# Mutating an Antibody Fv against an ArsR/SmtB-Family Regulator

The target is a metalloregulator transcription factor of the ArsR/SmtB family, from Micrococcales.

Target sequence: MVQMTAESEDRAIAGAVDVFRTLAEGTRIRIILALAQHPESSVGQLASRVGRPAPAVSQHLNRLQRSGMVRRQRDGQRMLYHLVDEHAADLANTALHYAAVHLEDRPTHHAQTR

Starting antibody Fv, heavy (H:) and light (L:) chains: VH: DVQLQESGPSLVKPSQTLSLTCSVTGDFIIFGNWSWIRKFPGNRLEYMGYVGFDGETGYNPSLKSRISITRDTSKNQYYLDLNSVTTEDTATYYCANLYNSYWGQGTLVTVSA VL: DIVLTQSPATLSVTPGNSVSLSCRASQSVRSYLHWYQQKSHESPRLLIKAASTLMSGIPSRFSGSGSGTDFTLSINSVETEDFGMYFCQQYRGDIPTFGGGTKLEIK

Structure prediction before any mutation:
């Protein structure tokens, strides 16, 4: 059943744009992929895995949390982050595969365009 | 359709290094975490470690003094090196991507004098 | 390490009957637990992710339940193609660990 109005459709599109804006950052993509593989991770663990300073990773985690893509929970004195569900990781993986298949412009080691 | 295939020697002498290759087709190893897992006689599975995005690695602490996992993204291959093997390292070795549940067929490596 | 204990080690069943396989964790893994099937001469196949999510392409006669430390894989009306090994795997800890497996065999 479809119960969409023009205003409701505009709101849905704006929401999708916000999702893509959140994913339009290389460190945030790396964080999402790391959380898909390690479902409970501290800021320090994520910083090590994605190769960025912990303060920068913490700011990206705040952005991801505000977008509803990650949540945190207390484990003793640490805060552990996890993905809310599989959607963020699925979107990130789809974009990466699309780029590898459709946007790569030889040679085999990186994409280039003229 | 993604395929992982292990290759390497089936027999290694004690104290030598066990070296295996995983060749991946149908997906790019530059993405995700790519693991080695072994199954001992008696069906016990042990996670050995992974190589992931940007070459980041994580190893089972019981192996970390002996294990190295590396990759070559231009060949779409990743590798296991396990140093100083003993007969207790006799197992079937699998390459795998656990997130996507991709598994190789497994290769039996026997360590004996 | 988080130890996973599977029971029974072997389960004999007549096709058409239903079975339940147990996996018990030494500490809570919440719902970070997978179930795999491995038939002879095949690689492991993921059946259930995250304790209860049935993977695409897996028959609906398979189901998973539980959380924390006690987990169950259920197979309604076992078919001949279901015989083989079943493993649980946790991914909450610093490294994944696997259960010892349950062999499902024809009675």
């Amino acid at each position: 059943m479809v119960q969409m109005t023009a205003e409701s459709e505009d709101r849905a599109i704006a929401g999708a744009v916000d999702v893509f804006r959140t994913l339009a950052e290389g460190t945030r993509i790396r964080i999402i992929l790391a959380l898909a593989q390690h479902p409970e991770s501290s800021v320090g663990q994520l910083a090590s895995r994605v190769g960025r300073p912990a303060p920068a990773v913490s700011q990206h985690l705040n952005r991801l949390q505000r977008s509803g893509m990650v949540r945190r929970q207390r484990d003793g004195q640490r805060m552990l982050y996890h993905l809310v569900d599989e959607h963020a990781a699925d979107l990130a993986n789809t974009a990466l595969h699309y780029a590898a298949v459709h946007l790569e412009d030889r040679p085999t080691h990186h994409a280039q365009t003229r | 359709d993604v395929q992982l295939q292990e290759s390497g020697p089936s027999l290694v002498k004690p104290s030598q290094t066990l070296s295996l290759t995983c060749s991946v087709t149908g997906d790019f190893i530059i993405f995700g975490n790519w693991s080695w897992i072994r199954k001992f006689p008696g069906n016990r599975l042990e996670y050995m470690g992974y190589v992931g995005f940007d070459g980041e690695t994580g190893y089972n602490p019981s192996l970390k003094s002996r294990i190295s996992i590396t990759r070559d993204t231009s060949k779409n291959q990743y590798y296991l090196d396990l140093n100083s093997v003993t007969t207790e390292d006799t197992a079937t070795y699998y390459c795998a991507n656990l997130y996507n549940s991709y598994w190789g067929q497994g290769t039996l490596v026997t360590v004996s004098a | 390490d988080i130890v996973l204990t599977q029971s029974p080690a072997t389960l004999s069943v007549t096709p058409g009957n239903s079975v339940s396989l147990s996996c018990r964790a030494s500490q809570s893994v919440r719902s970070y637990l997978h179930w795999y099937q491995q038939k002879s001469h095949e690689s492991p196949r993921l059946l259930i992710k995250a304790a209860s999510t049935l993977m695409s392409g897996i028959p609906s006669r398979f189901s998973g339940s539980g959380s924390g430390t006690d987990f169950t894989l259920s197979i309604n009306s076992v078919e001949t193609e279901d015989f083989g090994m079943y493993f649980c795997q946790q991914y909450r800890g610093d490294i994944p660990t696997f259960g010892g497996g349950t062999k499902l065999e024809i009675k």

Every structure and every binding outcome below is computed, not measured, so experiments might show something different. Antibody residues carry the prefix H: or L: and are numbered sequentially along each chain.

## H:Tyr50→Thr + H:Glu56→Trp

The predicted binding call for H:Tyr50→Thr + H:Glu56→Trp against the target is a loss, so the parent sequence, here the starting design, is kept. Both residues sit in CDR-H2. In the parent, H:Tyr50 stacks against target His38 and hydrogen-bonds to it, while H:Glu56 lies against target Arg49. The mutant has no dependable modelled placement, so its new contacts cannot be read. A plausible reason for the loss is that Thr lacks the aromatic ring that covers His38, and Trp lacks the negative charge that suits Arg49.

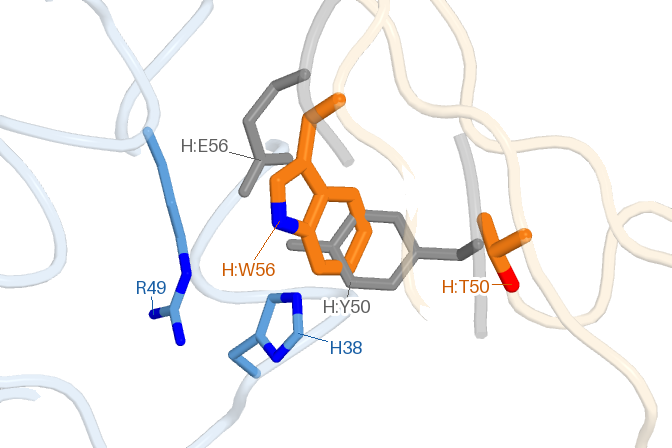
H:Tyr50→Thr and H:Glu56→Trp near target His38 and Arg49, with the old side chains gray, the new ones orange and the target blue. Only one of the repeated predictions is pictured each time, with dashes for its possible hydrogen bonds; some don't hold up in repeat predictions, and the text doesn't count them.

## H:Asn97→Leu + H:Tyr99→Gln + L:Tyr32→Ala

The mutant containing H:Asn97→Leu + H:Tyr99→Gln + L:Tyr32→Ala is predicted to bind the target far more loosely, and the parent sequence stands. H:Tyr99, in CDR-H3, packs on target Ala36 and Gln37; L:Tyr32, in CDR-L1, covers target Pro39 and Glu40. H:Asn97 has no lasting contact to lose. The model again finds no trustworthy pose for the mutant. The likely cause is the removal of two aromatic rings at once, though their shares cannot be separated.

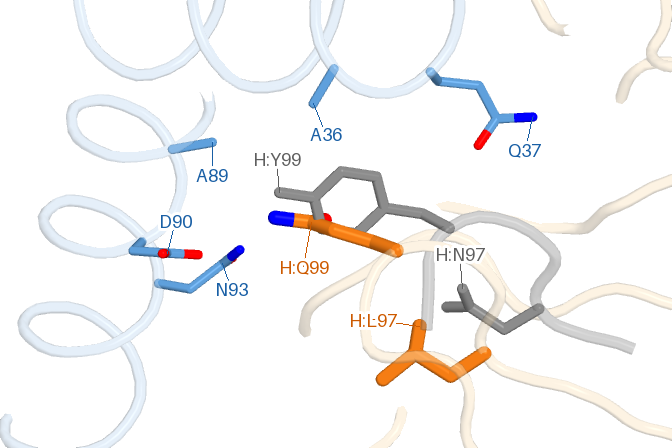
H:Tyr99→Gln and H:Asn97→Leu near target Ala36, Gln37, Ala89, Asp90 and Asn93.

## H:Asn33→Asp + L:Gly93→Ser

Per the model, H:Asn33→Asp + L:Gly93→Ser probably boosts affinity for the target, and this mutant becomes the parent sequence. In CDR-H1, H:Asn33 packs on target Gln37 and hydrogen-bonds to His38. H:Asp33 keeps both contacts and adds a hydrogen bond from its own backbone to Gln37. L:Ser93, in CDR-L3, touches nothing steadily, as Gly did before it, but its neighbor L:Asp94 now forms a salt bridge with target Arg49. H:Tyr50 gives up its hydrogen bond to His38. The added contacts may outweigh that loss, but neither mutation is tested alone.

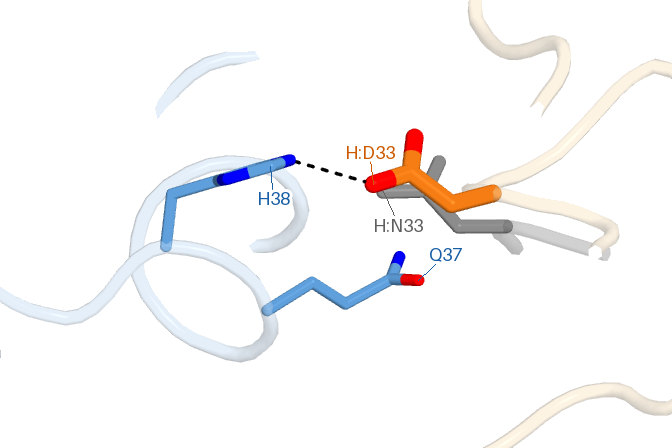
H:Asn33→Asp beside target Gln37 and His38.

## H:Glu56→Lys + H:Tyr99→Thr + L:Arg30→Gln

It seems from the model that H:Glu56→Lys + H:Tyr99→Thr + L:Arg30→Gln, when placed in the parent sequence, is strongly unfavorable to binding; the parent is retained. Three contacts are put at risk: H:Glu56 against target Arg49, H:Tyr99 against Ala36 and Gln37, and L:Arg30, which pairs with target Glu40 and hydrogen-bonds to Gln73. No reliable pose emerges for the mutant. Charge offers a reasonable explanation: Lys meets a like-charged Arg49, and Gln cannot form a salt bridge with Glu40. The small Thr also gives up the ring at position 99.

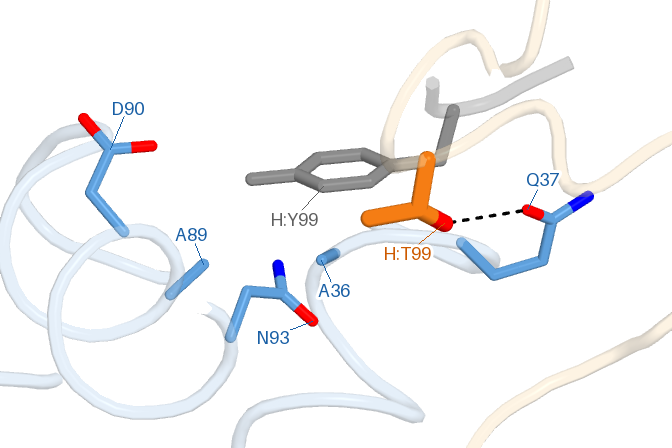
H:Tyr99→Thr near target Ala36, Gln37, Ala89, Asp90 and Asn93.

## H:Phe31→Ser + H:Asp33→His

The predicted binding call for H:Phe31→Ser + H:Asp33→His against the target is a loss, and the parent sequence stays. Both positions belong to CDR-H1. H:Ser31 still rests on target Leu96, as Phe did, but with a much smaller, polar side chain. H:His33 keeps its packing on Gln37 and loses the hydrogen bonds to Gln37 and His38. The whole pose shifts: H:Tyr50 regains a hydrogen bond to His38 and H:Phe28 reaches Val101, while H:Tyr99 leaves Gln37. The lost hydrogen bonds at position 33 probably contribute to the result.

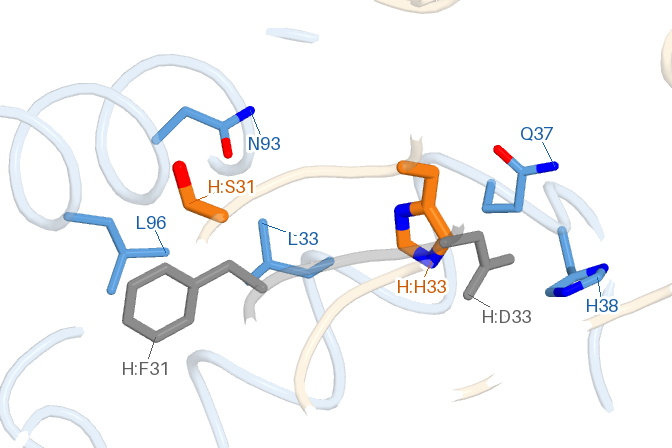
H:Asp33→His and H:Phe31→Ser near target Leu33, Gln37, His38, Asn93 and Leu96.

## H:Tyr102→Arg + L:Tyr32→Arg

The mutant containing H:Tyr102→Arg + L:Tyr32→Arg is predicted to bind the target far more loosely, so the parent sequence remains. H:Tyr102, in CDR-H3, makes no steady contact with the target, whereas L:Tyr32 packs on target Pro39 and Glu40. The modelled complex is too uncertain to show what either Arg does. Losing the aromatic surface over Pro39 may matter, but the contacts do not reveal how much of the damage comes from position 102.

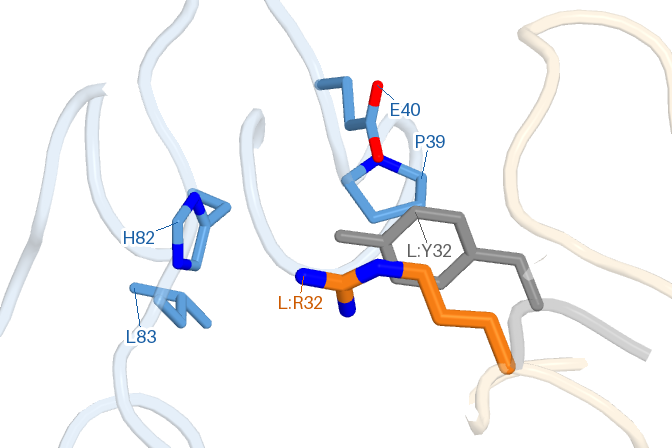
L:Tyr32→Arg near target Pro39, Glu40, His82 and Leu83.

## H:Tyr50→Glu + L:Arg92→Leu

Per the model, H:Tyr50→Glu + L:Arg92→Leu probably lowers affinity for the target by a large margin, and the parent sequence is kept. H:Tyr50 packs on target His38. L:Arg92, in CDR-L3, both packs on target Glu40 and forms a salt bridge with it. The mutant's pose is not dependable. The simplest inference is that uncharged Leu leaves Glu40 without one of its basic partners, while Glu at position 50 removes another aromatic contact.

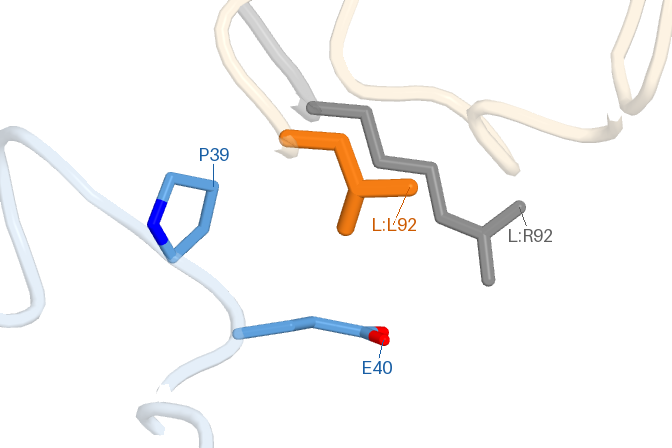
L:Arg92→Leu beside target Pro39 and Glu40.

## H:Phe53→Met

It seems from the model that H:Phe53→Met, when placed in the parent sequence, is favorable to binding, and the mutant becomes the new parent. This mutation stands alone, so the effect belongs to it. In CDR-H2, H:Phe53 packs on target Arg30 and Leu33; H:Met53 keeps both and reaches Ala34 too. Nearby, H:Asp54 exchanges its salt bridge with Arg30 for packing on Gly51, and H:Glu56 gains a salt bridge with Arg49. Unbranched, hydrophobic Met probably suits this mostly nonpolar patch of helix.

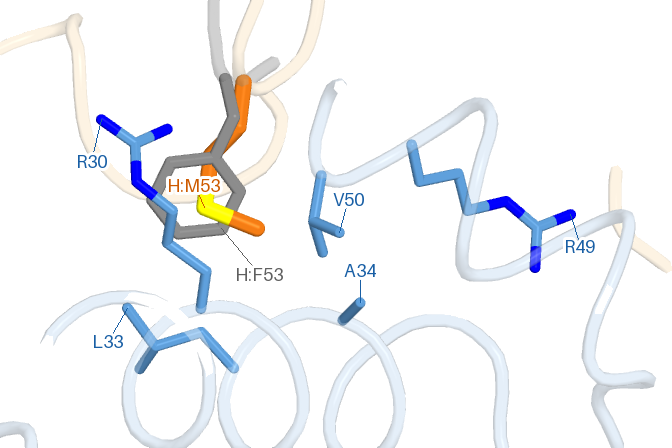
H:Phe53→Met near target Arg30, Leu33, Ala34, Arg49 and Val50.

## H:Tyr50→Met + L:Asp94→Ser

The predicted binding call for H:Tyr50→Met + L:Asp94→Ser against the target is a loss, and the parent sequence holds. H:Tyr50 packs on target His38; H:Met50 finds no steady contact there. L:Asp94 hydrogen-bonds to His38 and forms a salt bridge with Arg49, whereas L:Ser94 only grazes His38. Neutral Ser cannot replace the charge that pairs with Arg49, a likely part of the loss.

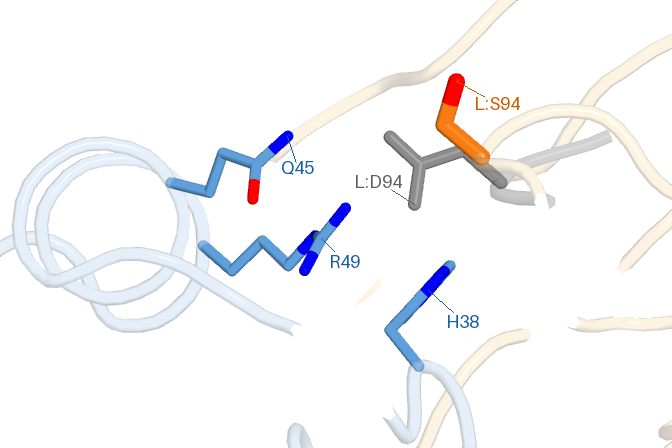
L:Asp94→Ser near target His38, Gln45 and Arg49.

## H:Met53→Phe + H:Asn100→Lys

The mutant containing H:Met53→Phe + H:Asn100→Lys is predicted to bind the target more loosely, leaving the parent sequence in place. With Phe restored at position 53, packing shrinks from target Arg30, Leu33 and Ala34 to Leu33 alone. The pose moves, and H:Glu56 loses its salt bridge with Arg49 as H:Asp54 leaves Gly51. In CDR-H3, residue 100 makes only a light contact with target Asn93, whether Asn or Lys. The result agrees with the earlier preference for Met, although Lys100 is present as well.

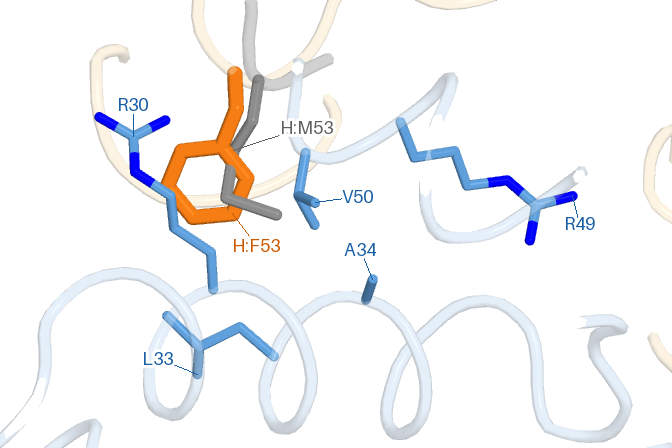
H:Met53→Phe near target Arg30, Leu33, Ala34, Arg49 and Val50.

## H:Gly32→Ser + H:Asp54→Thr + H:Asn100→Lys

Per the model, H:Gly32→Ser + H:Asp54→Thr + H:Asn100→Lys probably boosts affinity for the target, and the mutant becomes the parent sequence. The clearest change is in CDR-H2: H:Asp54 packs on target Gly51, while H:Thr54 hydrogen-bonds to the backbone of Ser48 and packs on Val50. Thr has both a hydroxyl and a methyl group, which plausibly fits this mixed surface. Positions 32 and 100 keep their faint contacts with Gln37 and Asn93. H:Glu56 loses its salt bridge with Arg49 as the pose shifts. No single mutation can claim the gain.

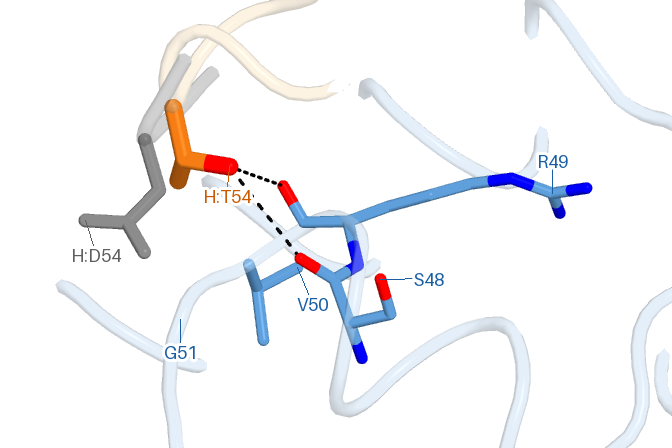
H:Asp54→Thr near target Ser48, Arg49, Val50 and Gly51.

## H:Phe28→Ser + H:Ile30→Arg

It seems from the model that H:Phe28→Ser + H:Ile30→Arg, when placed in the parent sequence, is favorable to binding, so this mutant is carried forward. Both CDR-H1 residues lose their contacts: Phe28 had packed on target Ala100 and Ile30 on target His109, while Ser28 and Arg30 hold nothing steadily. In return, H:Ser32 gains a hydrogen bond to Gln37. That one bond hardly accounts for the improvement, and the contacts offer no fuller explanation.

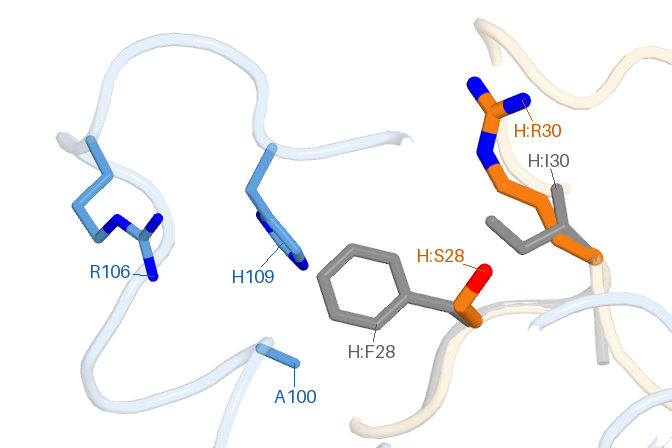
H:Phe28→Ser and H:Ile30→Arg near target Ala100, Arg106 and His109.

## H:Tyr99→Arg + L:Arg92→Lys

The predicted binding call for H:Tyr99→Arg + L:Arg92→Lys against the target is a large loss, and the parent sequence is retained. H:Arg99 still packs on target Ala36 and Gln37 and gains a salt bridge with Glu86, but it loses Tyr's hydrogen bond to Asn93. L:Lys92 keeps both the packing and the salt bridge at Glu40. These contacts look nearly balanced, so they do not explain so large a drop.

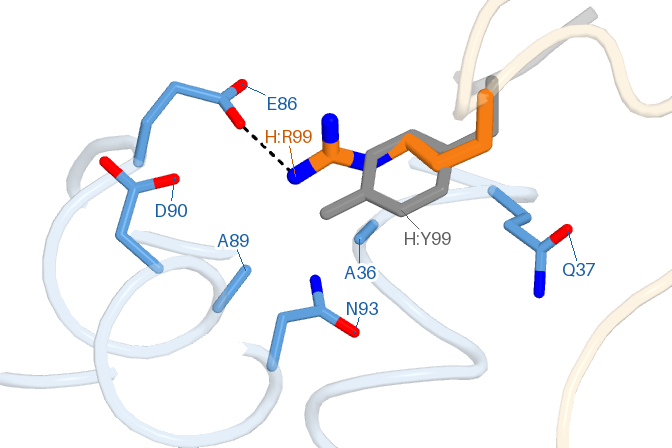
H:Tyr99→Arg near target Ala36, Gln37, Glu86, Ala89, Asp90 and Asn93.

## H:Thr54→Ser + L:Ile95→Leu

The mutant containing H:Thr54→Ser + L:Ile95→Leu is predicted to bind the target with essentially unchanged tightness, and the parent sequence stays. H:Thr54 hydrogen-bonds to the backbone of target Ser48 and packs on Val50. H:Ser54 hydrogen-bonds instead to the backbone of Arg49 and Gly51. Position 95, in CDR-L3, has no steady contact in either form. The hydroxyl shared by Thr and Ser may be why the change is tolerated.

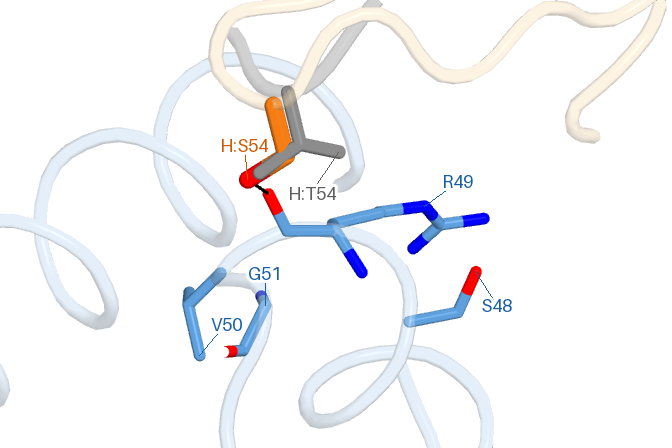
H:Thr54→Ser near target Ser48, Arg49, Val50 and Gly51.

## H:Thr54→Asp + L:Pro96→Tyr

Per the model, H:Thr54→Asp + L:Pro96→Tyr probably lowers affinity for the target, and the parent sequence is kept. H:Asp54 loses the hydrogen bond to Ser48 and makes only slight contact with Val50 and Gly51. H:Met53 also leaves Leu33. L:Tyr96, in CDR-L3, gains a hydrogen bond to the backbone of Gln37 where Pro had no contact, yet this does not rescue the mutant. Weaker contacts around position 54 are the likelier cause.

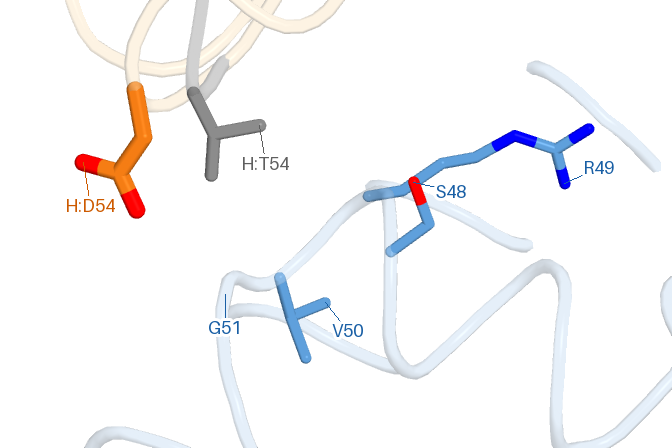
H:Thr54→Asp near target Ser48, Arg49, Val50 and Gly51.

## H:Tyr99→Asn + L:Tyr32→Phe

It seems from the model that H:Tyr99→Asn + L:Tyr32→Phe, when placed in the parent sequence, is unfavorable to binding, and the parent remains. H:Asn99 still touches target Ala36 and Gln37 but loses the hydrogen bond to Asn93. L:Phe32 keeps its ring against Pro39 and Glu40. H:Glu56 also loses its packing on Arg49. The smaller side chain at position 99 probably fills this site less well, though the Phe mutation is not tested separately.

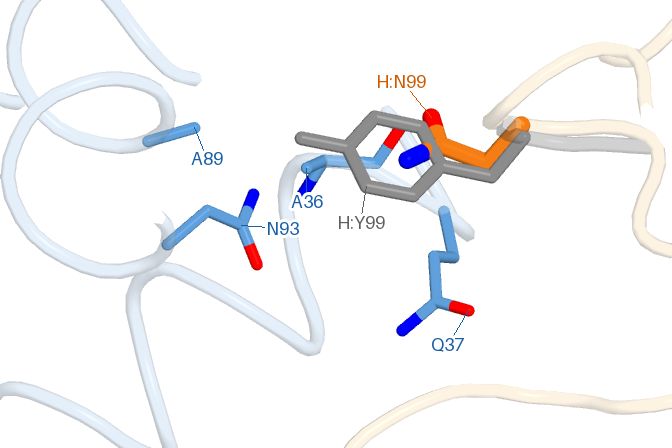
H:Tyr99→Asn near target Ala36, Gln37, Ala89 and Asn93.

## H:Glu56→Lys + L:Pro96→Asn

The predicted binding call for H:Glu56→Lys + L:Pro96→Asn against the target is a loss, so the parent sequence stands. H:Glu56 packs on target Arg49; H:Lys56 turns to Ser48, where it packs and hydrogen-bonds. Position 96 has no steady contact before or after. Repulsion between Lys and the like-charged Arg49 is a reasonable inference.

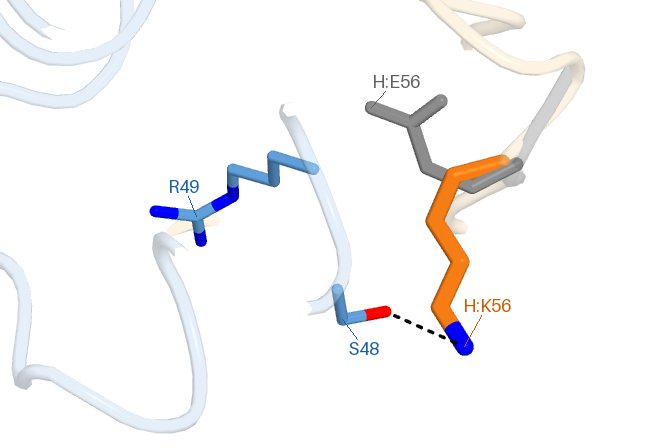
H:Glu56→Lys near target Ser48 and Arg49.

## H:Asp33→Arg + L:Tyr32→Arg + L:Arg92→Lys

The mutant containing H:Asp33→Arg + L:Tyr32→Arg + L:Arg92→Lys is predicted to bind the target far more loosely, and the parent sequence is unchanged. H:Arg33 keeps the contacts with Gln37 and His38 and even adds to them. L:Arg32 gains a salt bridge with Glu40, while L:Lys92 moves its own salt bridge from Glu40 to Asp75. With contacts this plentiful, the listed interactions do not account for the large loss.

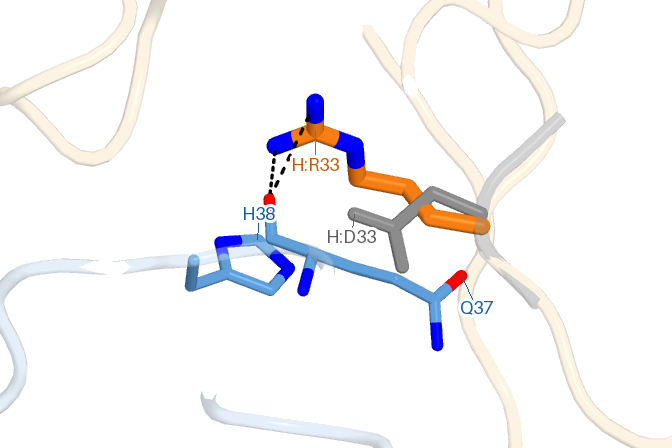
H:Asp33→Arg beside target Gln37 and His38.

## The resulting design

The best design is the parent sequence that emerged from H:Phe28→Ser + H:Ile30→Arg. It also carries H:Gly32→Ser, H:Asn33→Asp, H:Phe53→Met, H:Asp54→Thr, H:Asn100→Lys and L:Gly93→Ser, and its predicted gain over the starting design is large.

Best design: VH: DVQLQESGPSLVKPSQTLSLTCSVTGDSIRFSDWSWIRKFPGNRLEYMGYVGMTGETGYNPSLKSRISITRDTSKNQYYLDLNSVTTEDTATYYCANLYKSYWGQGTLVTVSA VL: DIVLTQSPATLSVTPGNSVSLSCRASQSVRSYLHWYQQKSHESPRLLIKAASTLMSGIPSRFSGSGSGTDFTLSINSVETEDFGMYFCQQYRSDIPTFGGGTKLEIK

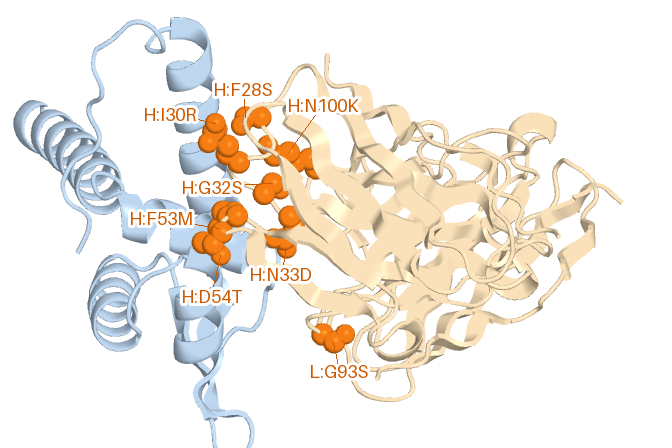
The whole complex, with the target pale blue, the antibody pale orange and the side chains that differ from the starting design shown as orange spheres.

## What this target wants from a binder

The predictions favor aromatic side chains at three positions: H:Tyr50 over His38, H:Tyr99 over Ala36 and Gln37, and L:Tyr32 over Pro39 and Glu40. Every replacement tried at these sites belongs to a losing mutant, though always alongside another mutation.

Charge matters around them. Target Glu40 favors basic partners, L:Arg30 and L:Arg92, while target Arg49 favors acidic ones, H:Glu56 and L:Asp94. Swaps at these positions also accompany losses, including the conservative L:Arg92→Lys, so their individual effects remain unproven. H:Asp33, beside Gln37 and His38, is favored over Asn, His and Arg in the combinations tested.

In CDR-H2, Met at position 53 has the firmest support, since its gain over Phe is seen in isolation. Next to it, a small hydroxyl side chain, Thr or Ser, appears to suit position 54 better than Asp. At H:28 and H:30, the hydrophobic contacts seem dispensable.

The predictions advise against removing the aromatic rings, placing a positive charge at H:56 opposite Arg49, or stripping basic groups from around Glu40. They also show that a fuller set of contacts does not guarantee stronger predicted binding.